# An antibody against a Corynebacterium XRE regulator

An arginine on one of the target's helices offered a positive charge beside a small patch of leucine and alanine. The target was an XRE family transcriptional regulator from Corynebacterium, possibly a single domain of it, and the binder was an antibody Fv. All structures and outcomes here were computed, not measured.

Target sequence: MKNARECNSGRFLLSLNEIDLVKRRHKISTITELEGITGITRKTWREALATREPKPAVLQALAGLGARPNRVLVADDLQQAVA

Starting antibody: VH: EVQLQQSGAELVRAGSSVKMSCKASGYNFTYRDMNWVKQRPGQGLEWIGYIVPYKDKTKYNEKFKGKTTLTVDKSSSTAYMQLRSLTSEDSAVYFCAREFDTTPYPGFDYWGQGTTLTVSS VL: DIQMTQTTSSLSASLGDRVTISCRASQDISRYLNWYQQKPDGTVKLLIYYASRLQSGVPSRFSGSGSGTDYSLTISNLEQEDIATYFCQQTKGDLYTFGGGTKLEIK

Computed backbone of the complex, before any changes:
Amino acid sequence: MKNARECNSGRFLLSLNEIDLVKRRHKISTITELEGITGITRKTWREALATREPKPAVLQALAGLGARPNRVLVADDLQQAVA
Amino acid sequence: EVQLQQSGAELVRAGSSVKMSCKASGYNFTYRDMNWVKQRPGQGLEWIGYIVPYKDKTKYNEKFKGKTTLTVDKSSSTAYMQLRSLTSEDSAVYFCAREFDTTPYPGFDYWGQGTTLTVSS
Amino acid sequence: DIQMTQTTSSLSASLGDRVTISCRASQDISRYLNWYQQKPDGTVKLLIYYASRLQSGVPSRFSGSGSGTDYSLTISNLEQEDIATYFCQQTKGDLYTFGGGTKLEIK
């Protein structure tokens, strides 16, 4: 990262919108229901939804629920550090 | 519409046990935690614990572990709380309260009307 | 365990006033703080979750703020129906704990 065009964070975040669509498609309304259906603990789901960190196990579970590969991640918009 | 209907007031003798109920309707009971809260006059609110219906798993406030047993009947969408070895300190209003659980930020979004327990000597 | 303190146990205010109810945690709770309203008939409802998020169906005259250990609930334009006891609750720890409550009366 040596020039003025360096990525600010260079990271991707989980798309809460795509997760919501996947949940609606499967009629999932709660995080506890996500645990029951996917086998991924609700602690892991809560962390993923609060931080949006795209851990491999969560991505695999979302893929299994039919999340779209080109929509499940979004670029980090610098999280509005100035705002 | 979500409703939590609790069983009626109880008057019981010290040393005995009581089991109160909380019947849920209007949502998928299996995948929402049910919490229980104690309120003595002038004492505020005290969290007792929760039960996870789909796993039949409980978590207790340590203060209540020897006092309480939480159970569910998924077929009737009903949660139960049993209190044993009752003393006057157990006289209170007891609430059931549903876990919010639609965001990563916990909270109790619906509460039952409360069950009043009076323990007589 | 995380203790929650509401130092004001009782508060009187006039209709139309702005009131602020305070809640302090014994350690950082990272905005995992809820506010509940208990009406005189004993009914309880959620007002605010995650320090500042308004629960559906709650009037916008209610607002929450704070971070770290210090949190507050503000009620603007006080109405008669706001006679109640207000409790804070932390959900950061494994043991959920409530503040002692602040009883609000309209004079």

Numbering ran sequentially along each chain. Antibody residues carry the label heavy or light, and unlabelled residues belong to the target.

The arginine, R46, initially formed a salt bridge with heavy D101 in CDR-H3. Nearby, heavy D33 paired with R42, and heavy K55 with E35. Each mutant was built on the running best and compared with it.

## CDR-H1 and the tip of CDR-H3

The first mutant combined heavy Y31→I and heavy P104→L. The tyrosine had lain against T32 and E33, its backbone hydrogen-bonded to T30, while the proline had rested on R46, L49 and A50. The mutant's predicted grip was far looser than before. It could not be placed reliably, suggesting that hydrophobic bulk alone did not substitute for one or both rings.

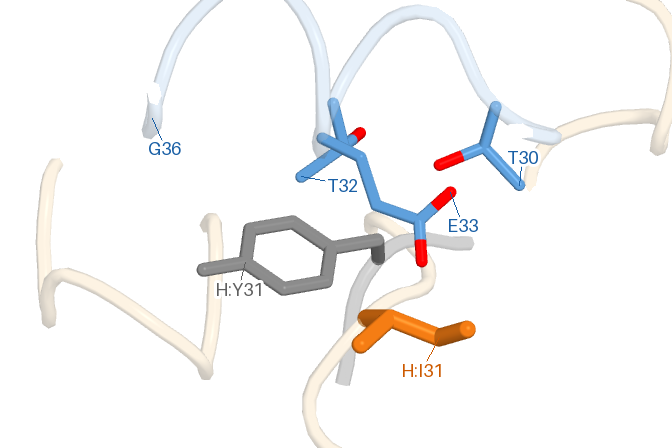
Heavy Y31→I near T30, T32 and E33, with the old side chain gray, the new one orange and the target blue. Here and below, any dashes link polar atoms that lie close in one sampled model; a bond that most other predictions lack is treated as absent in the text.

Heavy T102→W replaced a threonine that grazed K23 and S29, and heavy P106→E a proline without lasting contact. Predicted affinity fell far below the running best. No dependable structure emerged; tryptophan may have crowded the interface, or losing proline may have loosened the loop.

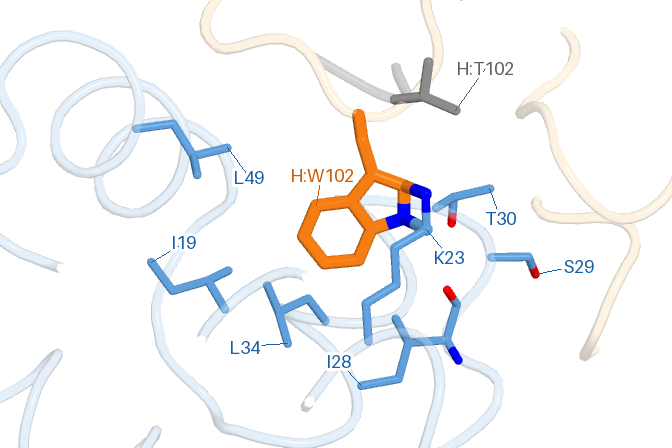
Heavy T102→W near K23, S29 and T30.

Heavy T30→I changed a CDR-H1 residue clear of the target, while heavy Y105→F removed the hydroxyl from a ring that brushed A50. The modelled grip tightened, and this mutant became the running best. The isoleucine stayed out of contact, but phenylalanine settled against A50, a plausible nonpolar match, though neither replacement was tested alone.

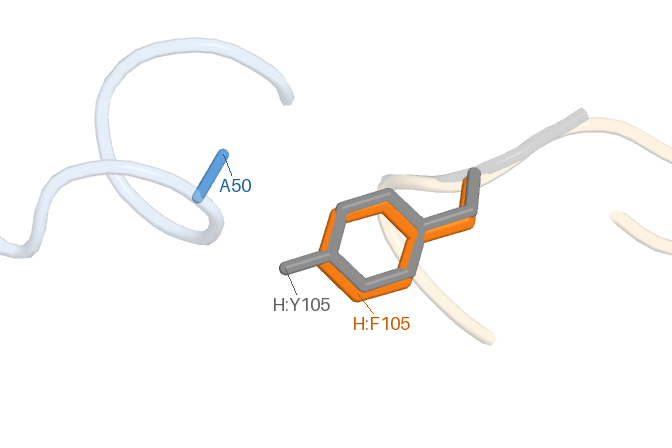
Heavy Y105→F beside A50.

## CDR-H2 and the helix bearing T32

Heavy Y31→T, heavy Y54→S and heavy F105→L came together. Heavy Y54, in CDR-H2, had covered T32 and G36 and hydrogen-bonded to E35; the other rings had lain on T32 and E33, and on A50. The computed grip was much looser than before. The complex was unresolved, perhaps because too much aromatic surface vanished at once.

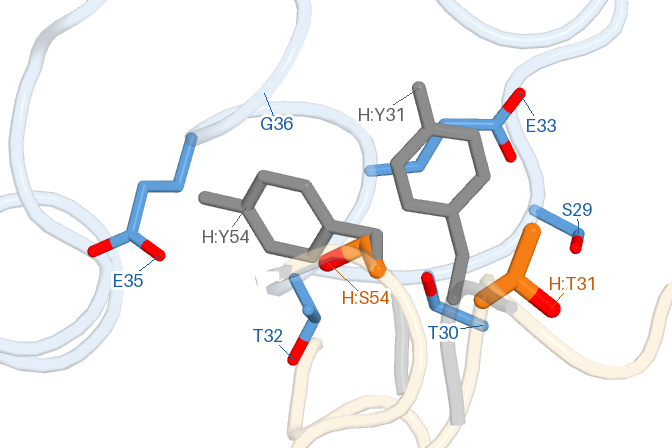
Heavy Y54→S and heavy Y31→T near T32, E33, E35 and G36, overlaid on the earlier design's pose.

Heavy Y54→W enlarged the ring over T32 and G36, and heavy P104→Y replaced the proline, which by now also touched I31. Predicted affinity declined steeply. With no trustworthy placement to inspect, crowding by the larger rings was only a possible explanation.

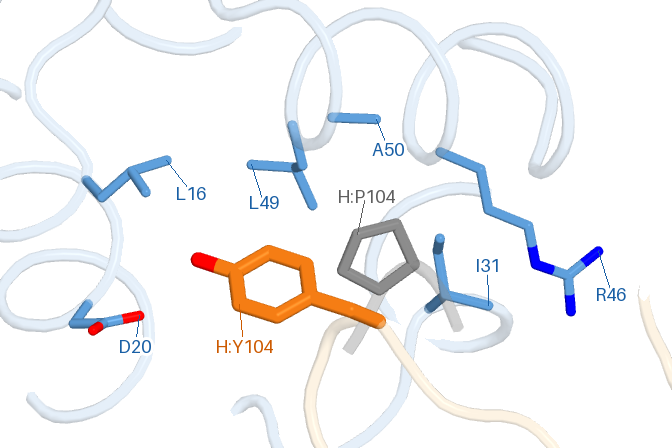
Heavy P104→Y near I31, R46, L49 and A50.

## The meeting of the loops at T30 to T32

Heavy Y31→H altered the ring on T32 and E33, and heavy D101→N neutralized the partner of R46. That aspartate had also touched T30 and I31, bonded backbone to backbone with I31, and hydrogen-bonded to T32. The modelled grip loosened greatly.

Asparagine kept the hydrogen bonds but lost the salt bridge, and histidine touched only E33. Heavy K55 parted from E35 and heavy R32 from T30, while new contacts gathered around R42. The missing charge was a likely cause, although histidine could have contributed.

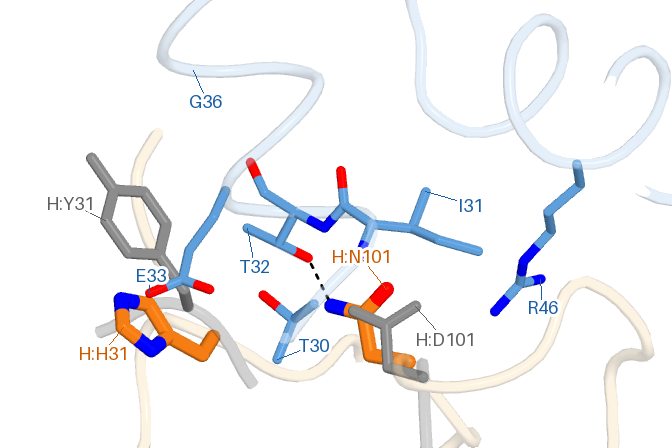
Heavy D101→N and heavy Y31→H near T30, I31, T32, E33 and R46.

Heavy Y54→T, heavy D101→T and heavy P104→S put small hydroxyl-bearing residues at the contacts with G36, R46 and L49, respectively. The predicted hold was far weaker than before. No convincing complex formed, possibly because CDR-H3 had lost both an acid and a rigid ring.

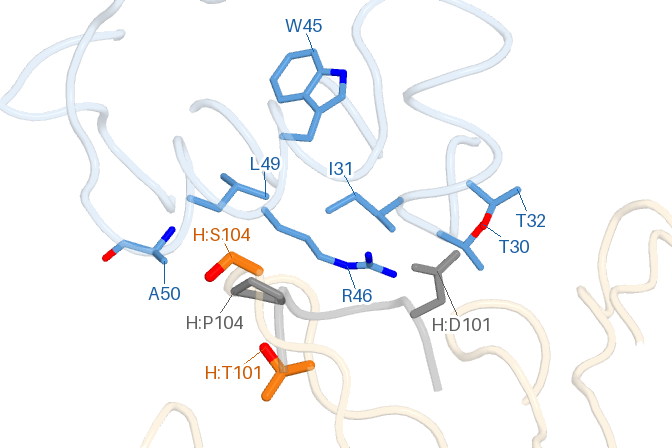
Heavy P104→S and heavy D101→T near I31, T32, R46 and L49.

Heavy Y31→L and heavy R32→K changed neighbors that had touched T32 and E33, and T30, respectively. Computed affinity dropped well below the running best. The binding position became uncertain. Since lysine preserved the charge, side-chain shape seemed the likelier problem.

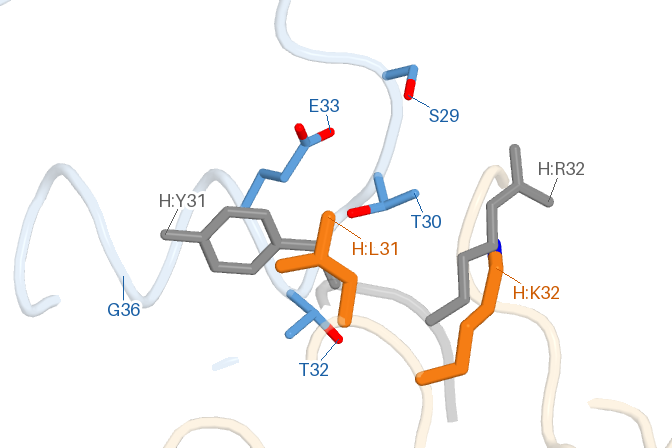
Heavy Y31→L and heavy R32→K near T30, T32 and E33.

Heavy V52→F enlarged a CDR-H2 residue that skimmed T32 and R42, and heavy D101→E lengthened the acid facing R46. The predicted grip slackened sharply, with no settled arrangement. Glutamate's extra carbon may have misplaced the charge, or phenylalanine may have lacked room.

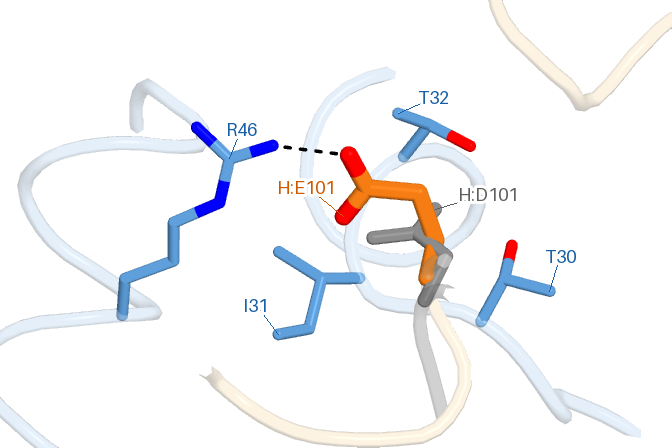
Heavy D101→E near T30, I31, T32 and R46.

Heavy Y54→Q, heavy D101→Q and heavy F105→R replaced the residues against G36, R46 and A50, respectively. The modelled grip was much looser than before. Its contacts could not be trusted, but glutamine lacked the charge to form a salt bridge with R46, one plausible cost.

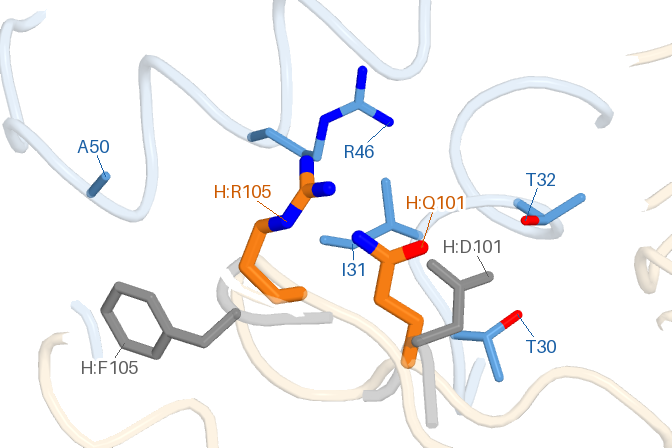
Heavy D101→Q and heavy F105→R near T32, R46 and A50.

Heavy R32→H changed the contact with T30, heavy F105→Y restored the hydroxyl near A50, and heavy G107→A altered a CDR-H3 residue away from the target. Predicted affinity declined from the running best. Histidine still met T30, tyrosine only grazed A50, and alanine touched nothing steadily. Alanine may have restricted the loop's backbone, but the cause was not isolated.

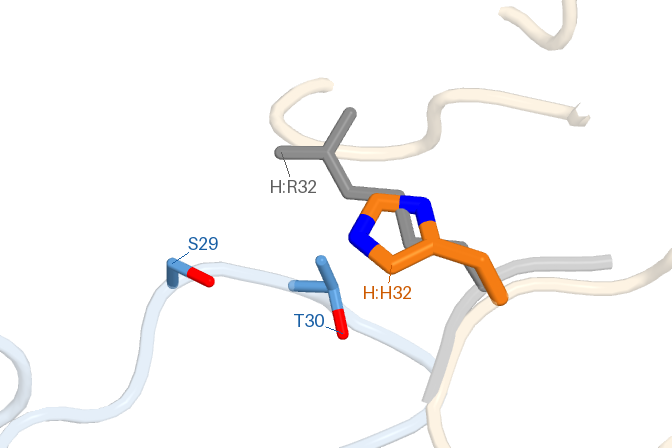
Heavy R32→H near S29 and T30.

## CDR-H3 and the helix bearing R46

Heavy D101→W replaced the acid bridging T32 and R46, and heavy T103→F a threonine that lightly touched I31. The computed grip loosened drastically. No credible pose remained, probably because bulky aromatics could not reproduce the compact polar network.

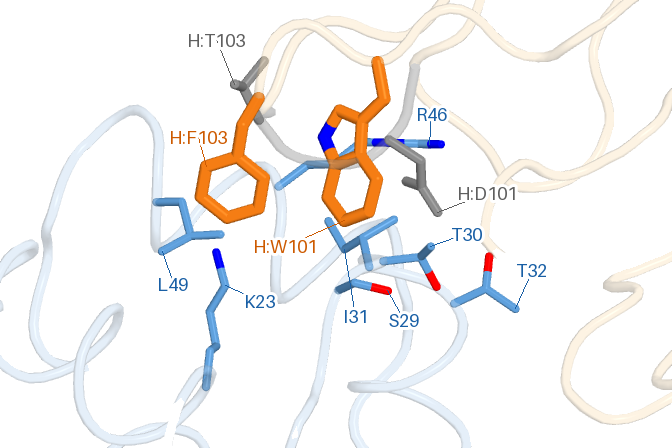
Heavy D101→W and heavy T103→F near I31, T32 and R46.

Heavy Y31→L, at the contact with T32 and E33, was paired with heavy P104→F, at the patch around L49. The predicted hold was again far weaker than before, and the placement unclear. Proline's small, loop-stiffening ring may have been hard to replace, though leucine could share the blame.

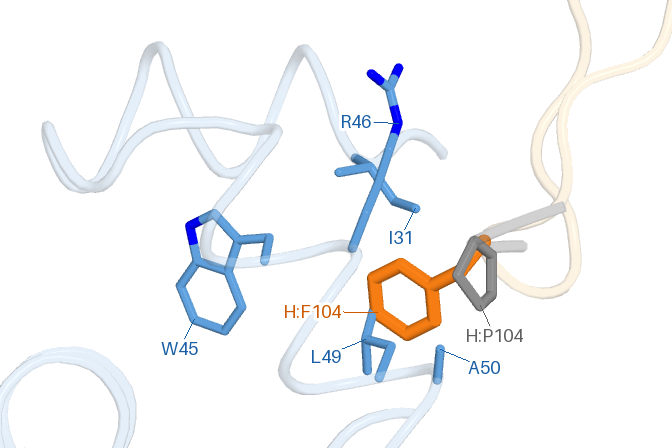
Heavy P104→F near I31, R46, L49 and A50, overlaid on the earlier design's pose.

Heavy F100→D and heavy P106→R changed CDR-H3 residues without steady target contacts, while heavy F105→Y changed the ring on A50. Predicted affinity improved, making this the running best.

Tyrosine stayed on A50, and the new aspartate made no lasting contact. Arginine lay against R46 despite the like charges of R42 and R46. Heavy E99 gained a salt bridge to R46, heavy V52 met R42, and heavy D101 added a hydrogen bond to the I31 backbone. Heavy Y31 and heavy Y54 lost their hydrogen bonds, and heavy P104 left I31. The loop may have reseated, with nearby acids offsetting the repulsion.

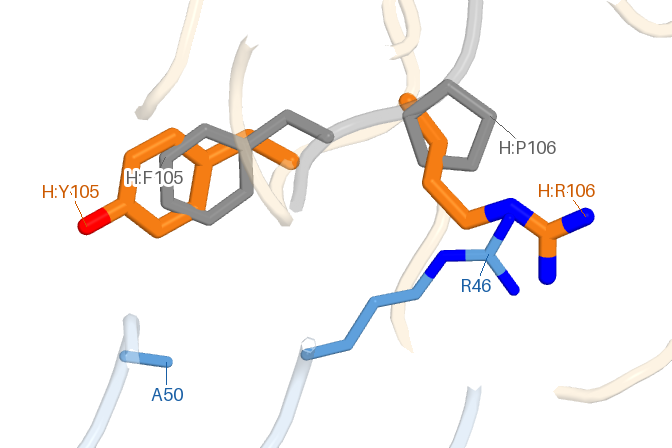
Heavy F105→Y and heavy P106→R near R46 and A50.

## The edges of the site

Heavy R32→H, at the T30 contact, was combined with light G93→N, a CDR-L3 position clear of the target. The modelled grip tightened, and both replacements were carried forward. Histidine still touched T30, asparagine stayed out of contact, and the heavy E99 salt bridge disappeared. These contacts did not explain the gain.

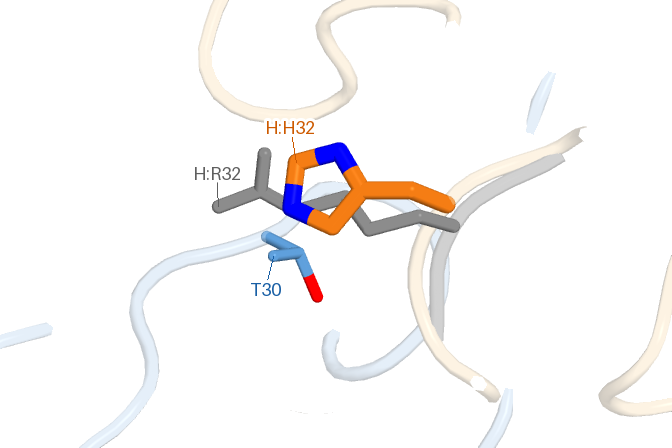
Heavy R32→H beside T30.

Heavy Y31→F changed the ring on T30, T32 and E33, and heavy Y54→T removed the ring on T32 and G36. The predicted grip was about as tight as before, so the running best stood. Phenylalanine kept the packing and gained a backbone hydrogen bond to T32, which threonine merely brushed. The heavy Y54 ring thus appeared dispensable in this setting.

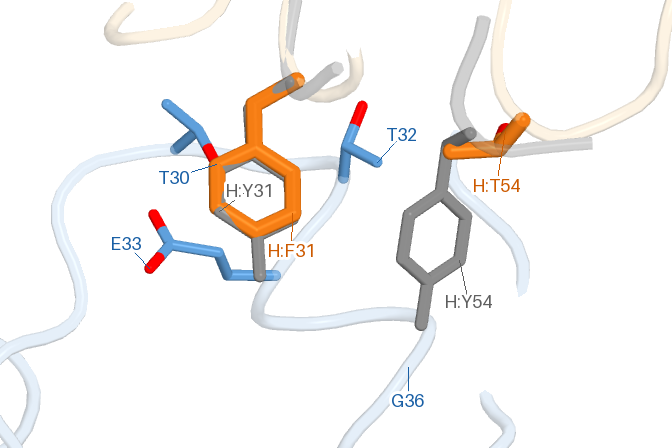
Heavy Y31→F and heavy Y54→T near T30, T32, E33 and G36.

Heavy N28→T changed a CDR-H1 residue away from the target, heavy H32→R restored arginine against T30, and heavy R106→E reversed the charge beside R46. Predicted affinity fell far below the running best. Glutamate formed a salt bridge with R46, arginine still touched T30, and threonine made no steady contact. Heavy Y31 traded packing on T30 for a backbone hydrogen bond, heavy T102 bonded to K23, and heavy P104 regained I31. The contacts left the loss unexplained: an added salt bridge did not ensure a better prediction.

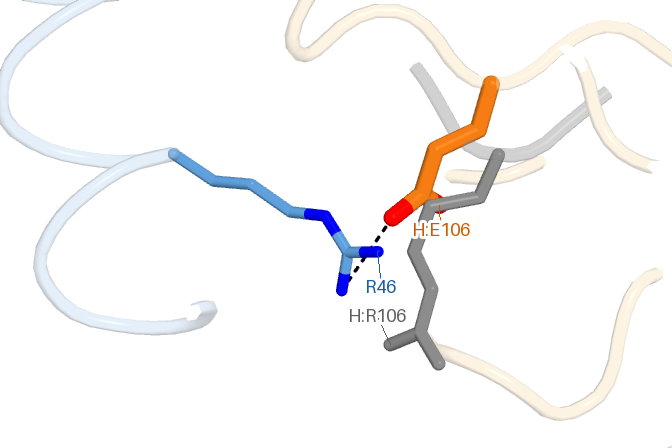
Heavy R106→E beside R46.

## What the target wanted

The overall best carried heavy T30→I, heavy R32→H, heavy F100→D, heavy P106→R and light G93→N. It was predicted to bind far better than the start, with a confidently modelled interface.

Final antibody: VH: EVQLQQSGAELVRAGSSVKMSCKASGYNFIYHDMNWVKQRPGQGLEWIGYIVPYKDKTKYNEKFKGKTTLTVDKSSSTAYMQLRSLTSEDSAVYFCAREDDTTPYRGFDYWGQGTTLTVSS VL: DIQMTQTTSSLSASLGDRVTISCRASQDISRYLNWYQQKPDGTVKLLIYYASRLQSGVPSRFSGSGSGTDYSLTISNLEQEDIATYFCQQTKNDLYTFGGGTKLEIK

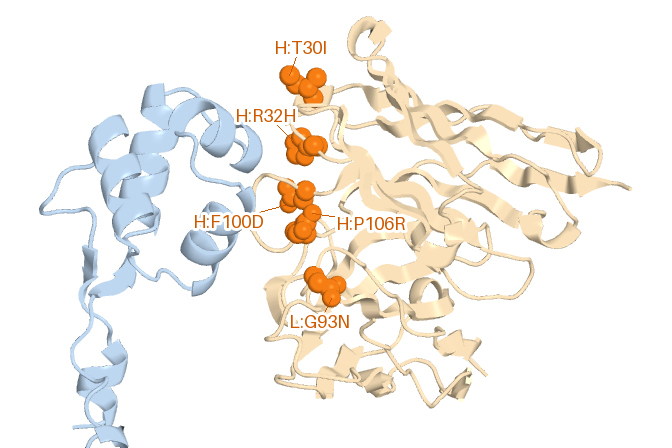
The final complex, with the target pale blue, the antibody pale orange and side chains differing from the start as orange spheres.

The predictions favored a short acid at heavy 101, pairing with R46 and hydrogen-bonding to I31 and T32. They also favored proline at heavy 104 against L49 and A50, and tyrosine or phenylalanine at heavy 31 and heavy 105. Heavy D33 and heavy K55 supplied opposite charges to R42 and E35, though neither was varied. Histidine at heavy 32 and arginine at heavy 106 suited the best design, while heavy 54 tolerated threonine in one combination.

The changes to avoid were replacing heavy D101 or heavy P104, putting a nonaromatic residue at heavy 31, adding large rings at heavy 102 or heavy 103, and placing glutamate at heavy 106. Because replacements always came in groups, each of these preferences remained an inference.